Scientist: Exposed strands mix greasy patches with charged side chains and backbone groups that water already satisfies. How does a 64-residue minibinder cover such a site on this TNase-like domain-containing protein from Bacteroidota?

The target sequence is MTKKKKEVRALKTFTGKVTAIKDGDTFEVLYDGEPERVRLAEIDCPESAQPYGKKAKQFASDLCFGKTVTVASGSKRDRYGRVVGTVTTEDGVNVNEALVKAGYAWHYKDYSDNAQIGVFEEEARQKGLGLWADSKPTPPWEWRKNKRKKK

The starting binder is GLEDLSDKELDALFVRMYRWMNSDDDDGDGGEGDEDPAEAIRRYRNDPEVNAQYEAFVRIVRSQ

The predicted pose of the binder on its target:
Amino acid sequence: MTKKKKEVRALKTFTGKVTAIKDGDTFEVLYDGEPERVRLAEIDCPESAQPYGKKAKQFASDLCFGKTVTVASGSKRDRYGRVVGTVTTEDGVNVNEALVKAGYAWHYKDYSDNAQIGVFEEEARQKGLGLWADSKPTPPWEWRKNKRKKK
Amino acid sequence: GLEDLSDKELDALFVRMYRWMNSDDDDGDGGEGDEDPAEAIRRYRNDPEVNAQYEAFVRIVRSQ
Repeated sequence: MTKKKKEVRALKTFTGKVTAIKDGDTFEVLYDGEPERVRLAEIDCPESAQPYGKKAKQFASDLCFGKTVTVASGSKRDRYGRVVGTVTTEDGVNVNEALVKAGYAWHYKDYSDNAQIGVFEEEARQKGLGLWADSKPTPPWEWRKNKRKKK
Repeated sequence: GLEDLSDKELDALFVRMYRWMNSDDDDGDGGEGDEDPAEAIRRYRNDPEVNAQYEAFVRIVRSQ
């Protein structure tokens, strides 16, 4: 059956070094000599050019750039081939959750019904942390949409 | 891990990572050049910040 040739890797969990932080929720992880583009599940960080985008990127970088992380995906990839998953540091820090708790990411409700992430976001809002210090922060999905309309 | 990557293979990984990092999110097909990786790296490394990124990338890939 030739159709099985296109199933490259059914990765549920893998461990590798973070070689790039593109923005707060998008990393490159080098696993077994191959780079994997990893998108953090259930959250959405400000874009790098967006307010708080550099802070979110720096926060993620301080947590995991150049370090070994575990990526748990349940074999989920998006249509661009990115591994969609949860990233955990060797110290046991859940990077997805840490970003939300610090006020550097939104709960991405279109892709997640995870009530715990929602609680972490609400707590960050109540504390005015990170991007929640802004009274009217622009969600990253609206920022991306507005950027297209302005070209 | 520690890989037996040649310098050319490591350069190619860096160029692809670097172009991905700097791609325009609005244009999903940007940046796939047919440029020789060694030629691209010479140009990129003229910027001291990019040179530091290259050195960090090499260190990370070669370390284990």

Colleague: It must repay the water it displaces with packing or hydrogen bonds. All structures and binding effects here are computed from models, not measured.

Scientist: Consider M21W/D26E/I60E in the binder. M21 lies against target A20, I21 and K22, D26 has no steady partner, and I60 rests on target K17, F65 and G66. Does predicted binding rise, fall or hold?

Colleague: It falls sharply, leaving no reliable pose. Tryptophan may crowd the strand, or glutamate may suit the greasy patch at 60 poorly, but the effects can't be separated.

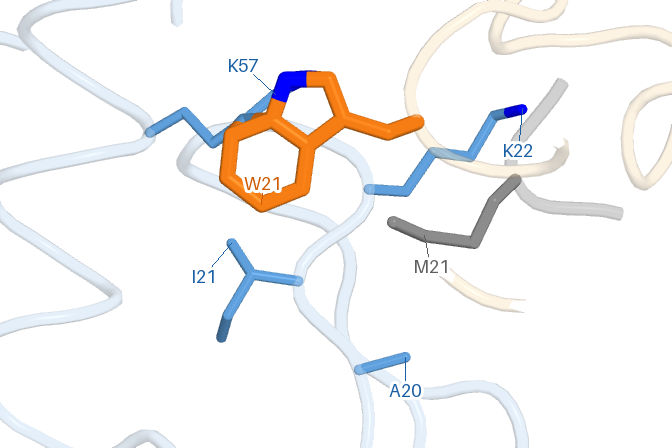
Binder M21W near target A20, I21, K22 and K57, with the old side chain gray, the new one orange and target residues blue. The close-ups each come from a single predicted structure, whose polar contacts are dashed; only those that persist from model to model count as bonds in the text.

Scientist: Would D26P, at that unpartnered loop position, tighten or loosen the modelled grip?

Colleague: Neither, likely. P26 and binder D27 now meet target Y80, and binder R16 reaches target P35, without a clear benefit. The parent sequence stays.

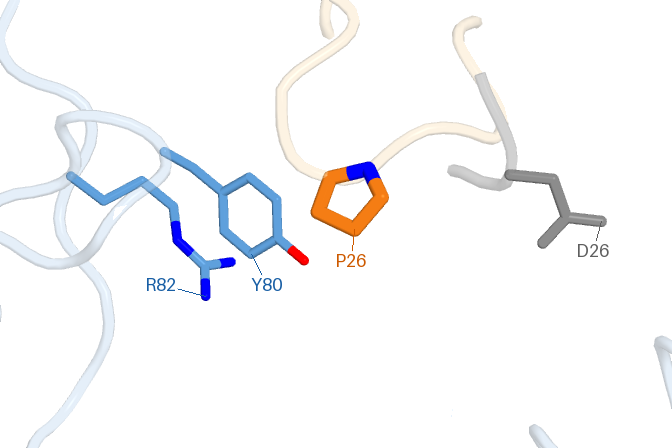
D26P near target Y80 and R82, with the old binder laid onto the new pose.

Scientist: In the first helix, W20 contacts target K22, T26, F27, E28 and R37, with a backbone hydrogen bond to K22. Does W20L gain or lose predicted affinity?

Colleague: It loses a great deal, and no convincing pose remains. Leucine presumably cannot fill the space covered by the broad indole ring.

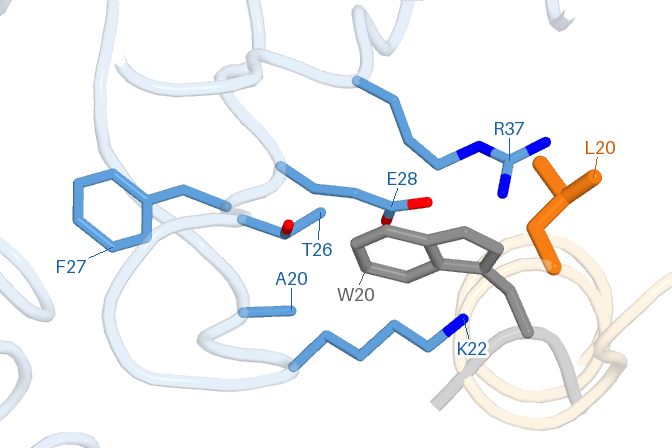
W20L among target K22, T26, F27, E28 and R37.

Scientist: M17 sits on target A20 and E28, and F57, in the third helix, on target T19. How would M17I/F57Q fare?

Colleague: Likely far worse than the parent sequence, with no dependable placement. Branching at 17 or polarity at 57 could each disturb the packing.

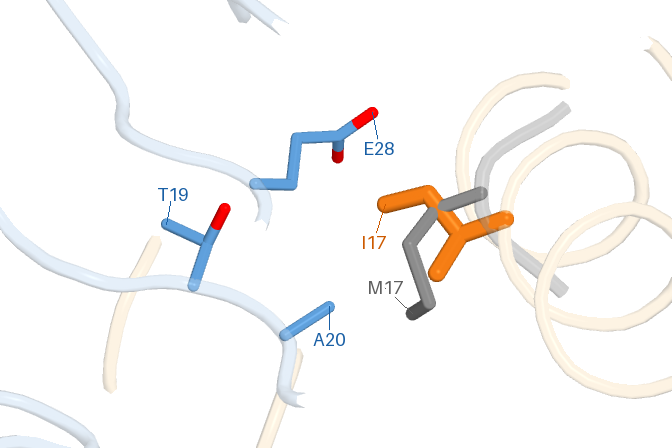
M17I beside target T19, A20 and E28.

Scientist: Is S23E/F57L/Q64N worth pursuing? S23 hydrogen-bonds to target K22, F57 covers target T19, and Q64 grazes target K17.

Colleague: No, it is predicted to bind worse. E23 has a backbone hydrogen bond to K22, and L57 and N64 keep the same partners. Leucine may cover T19 less fully, though the contacts single out no cause.

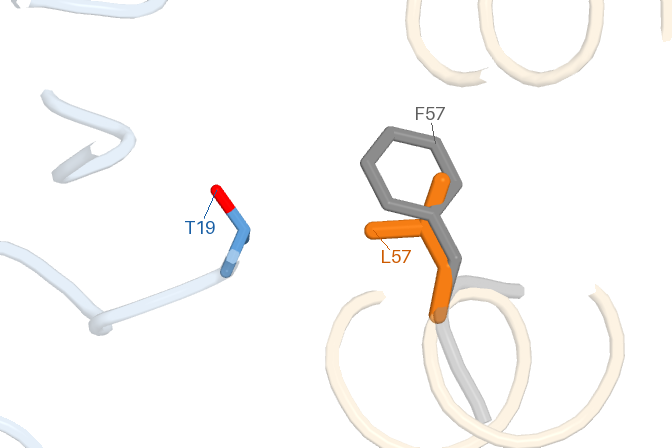
F57L beside target T19.

Scientist: Consider K8A/L13R. K8 has no lasting target contact, while L13 leans on target P35. What happens to predicted binding?

Colleague: It rises, and this becomes the parent sequence. R13 hydrogen-bonds to the backbone of target G33, and binder Q64 settles against target L30. Arginine's reach plausibly helps, although A8, still out of contact, could contribute indirectly.

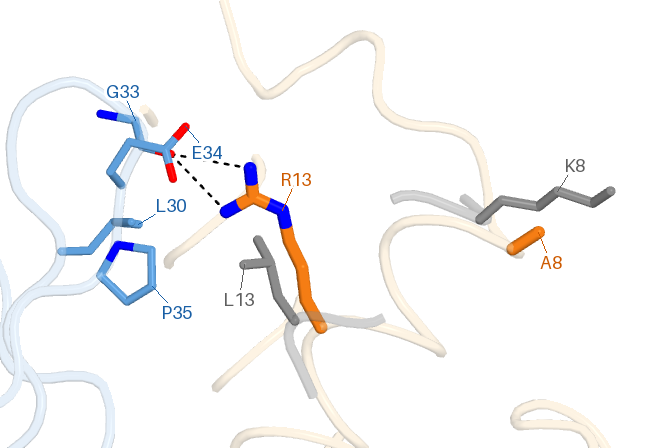
L13R and K8A, with target L30, G33, E34 and P35.

Scientist: R16 skims target R37, F57 covers target T19, and I60 now rests on target K17, T19 and G66. Would R16Y/F57L/I60E tighten or loosen the grip?

Colleague: Loosen it greatly, by prediction, with no trustworthy pose. Both variants containing I60E lose their pose, which suggests a cost for burying charge there without isolating it.

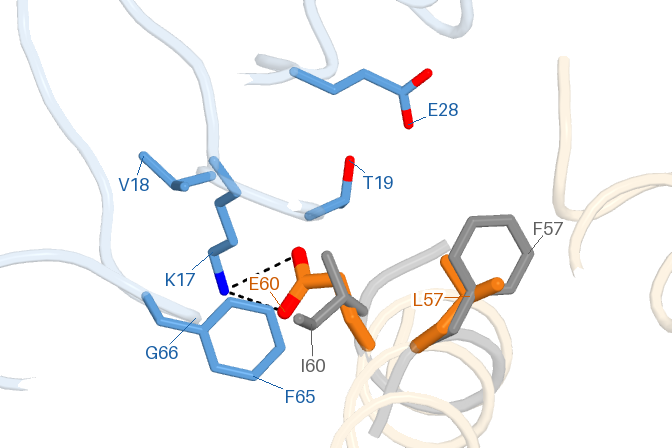
I60E and F57L near target K17, T19, F65 and G66.

Scientist: Tell me whether A56S/F57L/I60S gains or loses affinity. A56 touches target F65, next to those contacts of F57 and I60.

Colleague: The model has it losing heavily, again without a settled pose. Together these mutations strip nonpolar surface from the third helix, probably weakening its seat on the target.

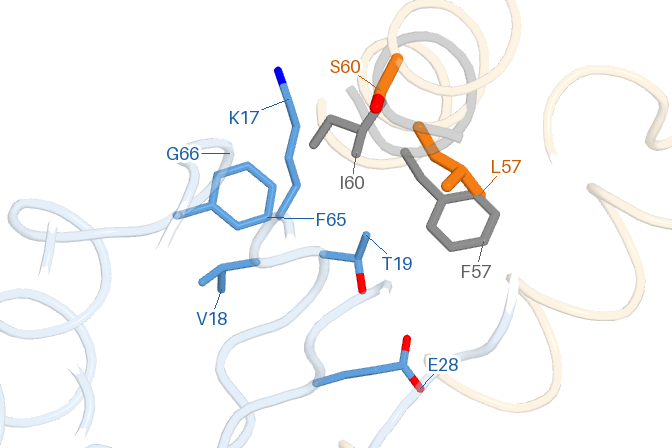
I60S and F57L near target K17, T19, F65 and G66, with the variant laid onto the earlier design's pose.

Scientist: R13 bonds to the target's G33 backbone, and F57 lies on target T19. Were the binder to carry R13K/F57Y, how would it compare?

Colleague: Likely worse. K13 keeps that bond and adds a salt bridge to target E34, and Y57 stays on T19, but binder Q64 leaves target L30. An exposed salt bridge may earn little in competition with water.

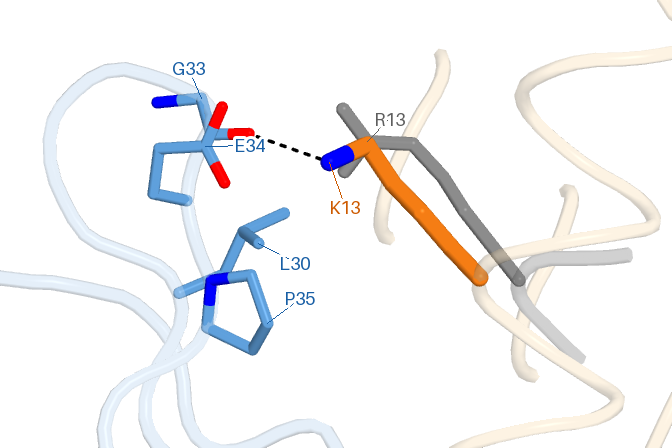
R13K near target L30, G33, E34 and P35.

Scientist: M21 currently nestles against target A20 and K22. Is M21Q worth pursuing?

Colleague: Yes, it is predicted to bind better and becomes the parent sequence. Q21 lies against target I21 and hydrogen-bonds to its backbone. Glutamine has roughly methionine's reach, and its amide probably satisfies a backbone group that methionine cannot.

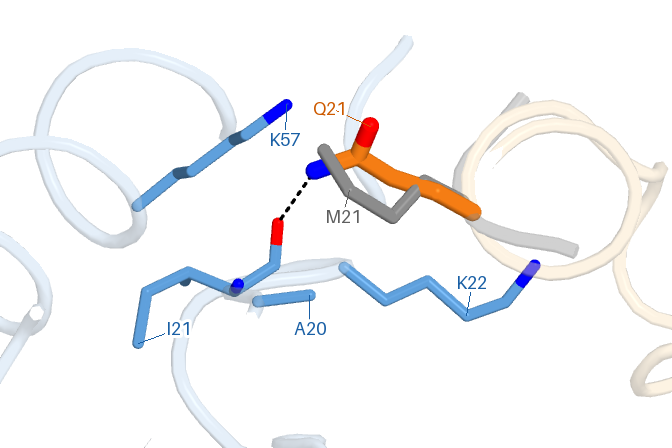
M21Q beside target A20, I21, K22 and K57.

Scientist: Consider L2P/R16I/D24R. L2 contacts target L30 and G33, R16 brushes target R37, and D24 forms a salt bridge with target K147. Does the variant raise, lower or preserve binding?

Colleague: It lowers predicted binding. P2 keeps only G33, I16 still brushes R37, and R24 has no steady partner. Losing the L30 packing and the K147 pairing may outweigh a new salt bridge from binder R13 to target E34.

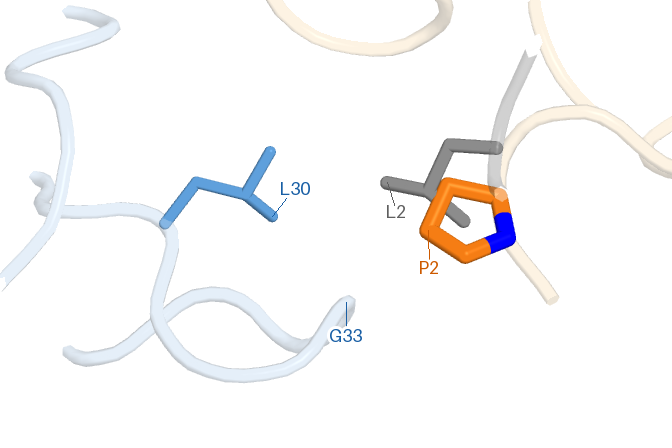
L2P near target L30 and G33.

Scientist: Would F57Y alone, where phenylalanine covers target T19, tighten or loosen the modelled grip?

Colleague: Neither, likely, so F57 stays. Tyrosine's ring covers T19 too. That points to R13K as the cost in the earlier pair, although the parent sequence has since changed.

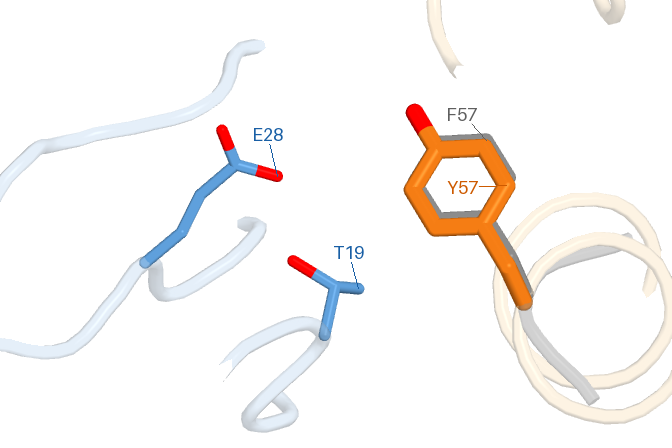
F57Y beside target T19 and E28.

Scientist: Does R16H/I60V/S63T gain or lose affinity? R16 just reaches target R37, I60 sits on target K17, T19 and G66, and S63 grazes K17.

Colleague: It loses predicted affinity. H16 remains marginal, T63 hydrogen-bonds to K17, and V60 trades T19 for target F65. The smaller valine may fill the patch less well, but it isn't isolated here.

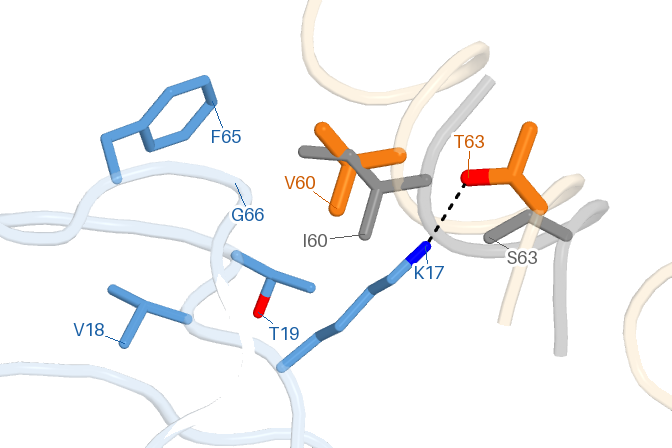
I60V and S63T near target K17, T19, F65 and G66.

Scientist: D26 now faintly touches target Y80. How would D26P fare in this parent sequence?

Colleague: Likely on par. Proline packs against Y80, while binder S23 loses its hydrogen bond to target K22, so the two may cancel.

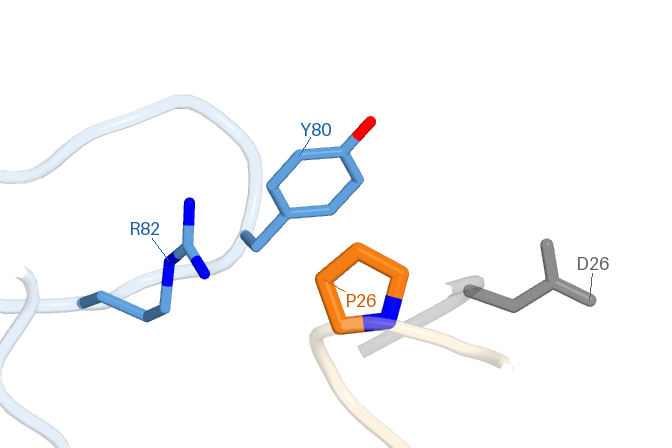
D26P near target Y80 and R82, with the old binder laid onto the new pose.

Scientist: Is I60N/V61Y worth pursuing? I60 covers target K17, T19 and G66, and V61 meets target L30.

Colleague: No, predicted binding is far worse. N60 retains only K17, and Y61 spans L30 and T19 as binder F57 leaves T19. New polar links, from binder R13 to target E34 and binder S63 to K17, apparently cannot replace the original packing.

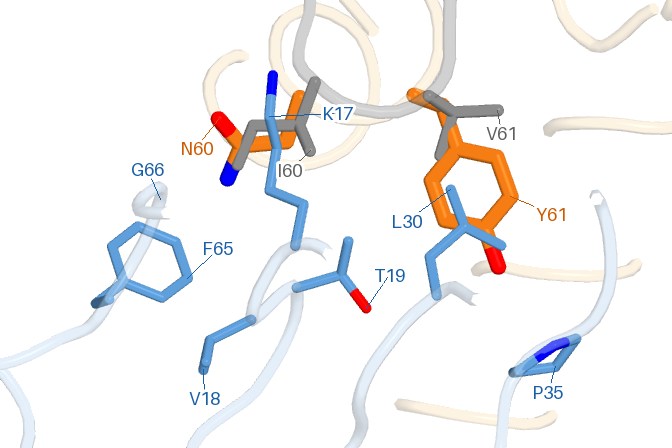
I60N and V61Y near target K17, T19, L30, F65 and G66.

Scientist: Consider D27E, where the loop aspartate has no regular target contact. What does it do to predicted binding?

Colleague: Preserves it. The longer side chain reaches target Y80, but perhaps remains too mobile to add much. D27 stays.

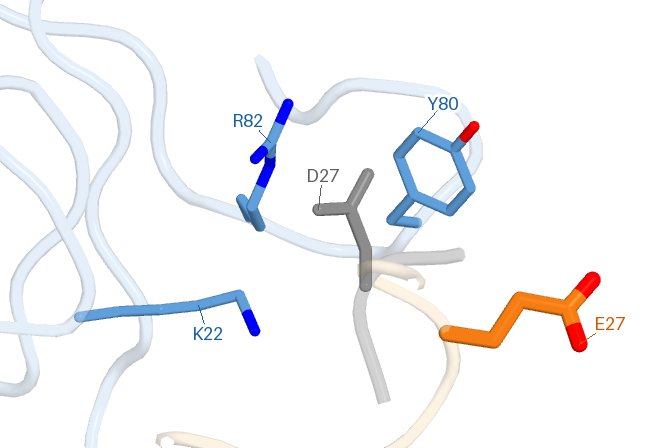
D27E near target K22, Y80 and R82.

Scientist: G1 and D27 lack steady partners, and D26 skims target Y80. Would G1S/D26P/D27G tighten or loosen the grip?

Colleague: Tighten it, the model predicts, making this the parent sequence. P26 rests on target Y80 and R82, G27 brushes those and target R37, and binder G28 gains a backbone hydrogen bond to R37. S1 stays free, and binder S23 loses its hydrogen bond to target K22. Since D26P alone makes little difference, glycine may let the loop settle closer, though neither G27 nor S1 is isolated.

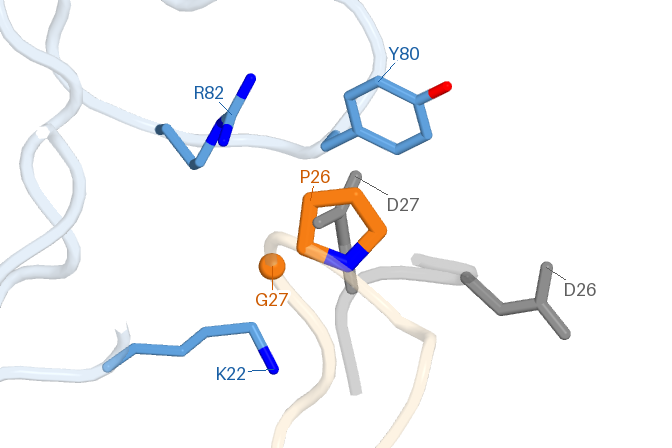
D26P and D27G near target K22, Y80 and R82, with the old binder laid onto the new pose.

Scientist: Binder P37, in the second helix, makes no steady target contact. Does P37V gain or lose affinity?

Colleague: Neither; predicted affinity is about unchanged, probably because valine is also away from the interface. Binder R16 comes near the like charge of target R37, without evident cost. P37 stays.

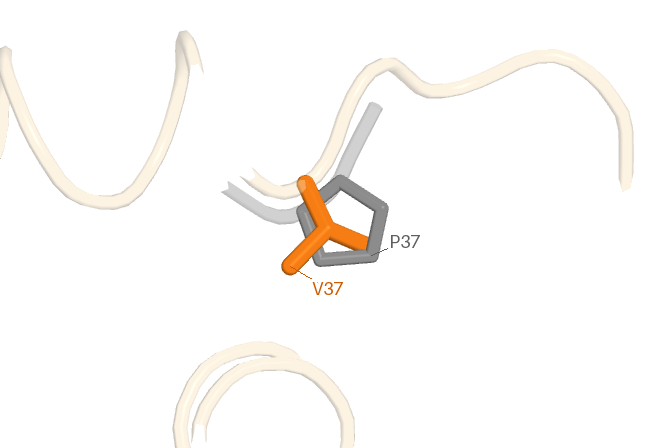
Binder P37V, with no target residue close enough to draw.

Scientist: D25 lightly touches target K22. Were the binder to carry D25S, how would it fare?

Colleague: Likely on par, so D25 stays. S25 makes a backbone hydrogen bond to K22, which may merely replace one with water.

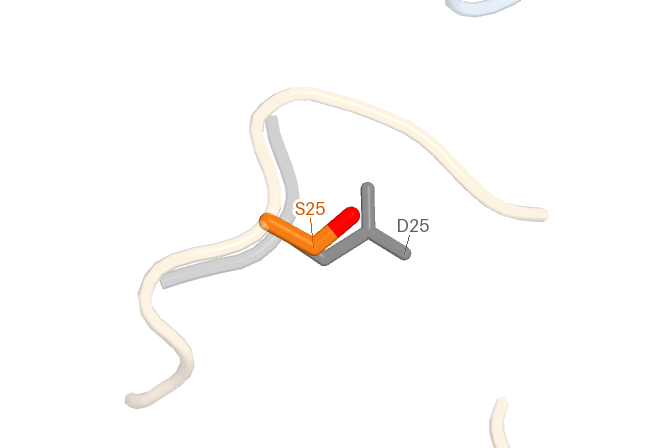
D25S, with no target residue close enough to draw.

Scientist: Which design is best overall?

Colleague: The one carrying G1S/K8A/L13R/M21Q/D26P/D27G, with a confidently modelled interface and far better predicted binding than the start.

Its sequence is SLEDLSDAELDARFVRMYRWQNSDDPGGDGGEGDEDPAEAIRRYRNDPEVNAQYEAFVRIVRSQ

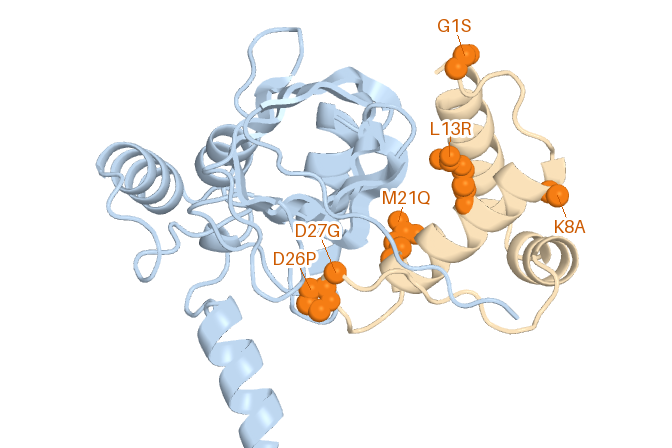
The final complex, with the target pale blue, the binder pale orange and side chains that differ from the start as orange spheres.

Scientist: So what does this target want from a binder?

Colleague: The predictions favor a packed core bordered by hydrogen bonds to backbone. Binder W20 supplies a large ring between target K22 and R37, with M17 alongside on target A20 and E28. The third helix offers phenylalanine or tyrosine at 57 over target T19, isoleucine at 60 against target K17 and F65, and compact nonpolar A56 and V61, though support for M17, A56, I60 and V61 comes from combined mutations.

Around that core, the predictions favor glutamine at 21 for the target's I21 backbone and, less certainly, arginine at 13 for its G33 backbone. A proline-glycine pair at 26 and 27 appears to suit target Y80 and R82. They argue against shrinking W20, against small, polar or charged replacements for I60, and against giving up packing for exposed salt bridges.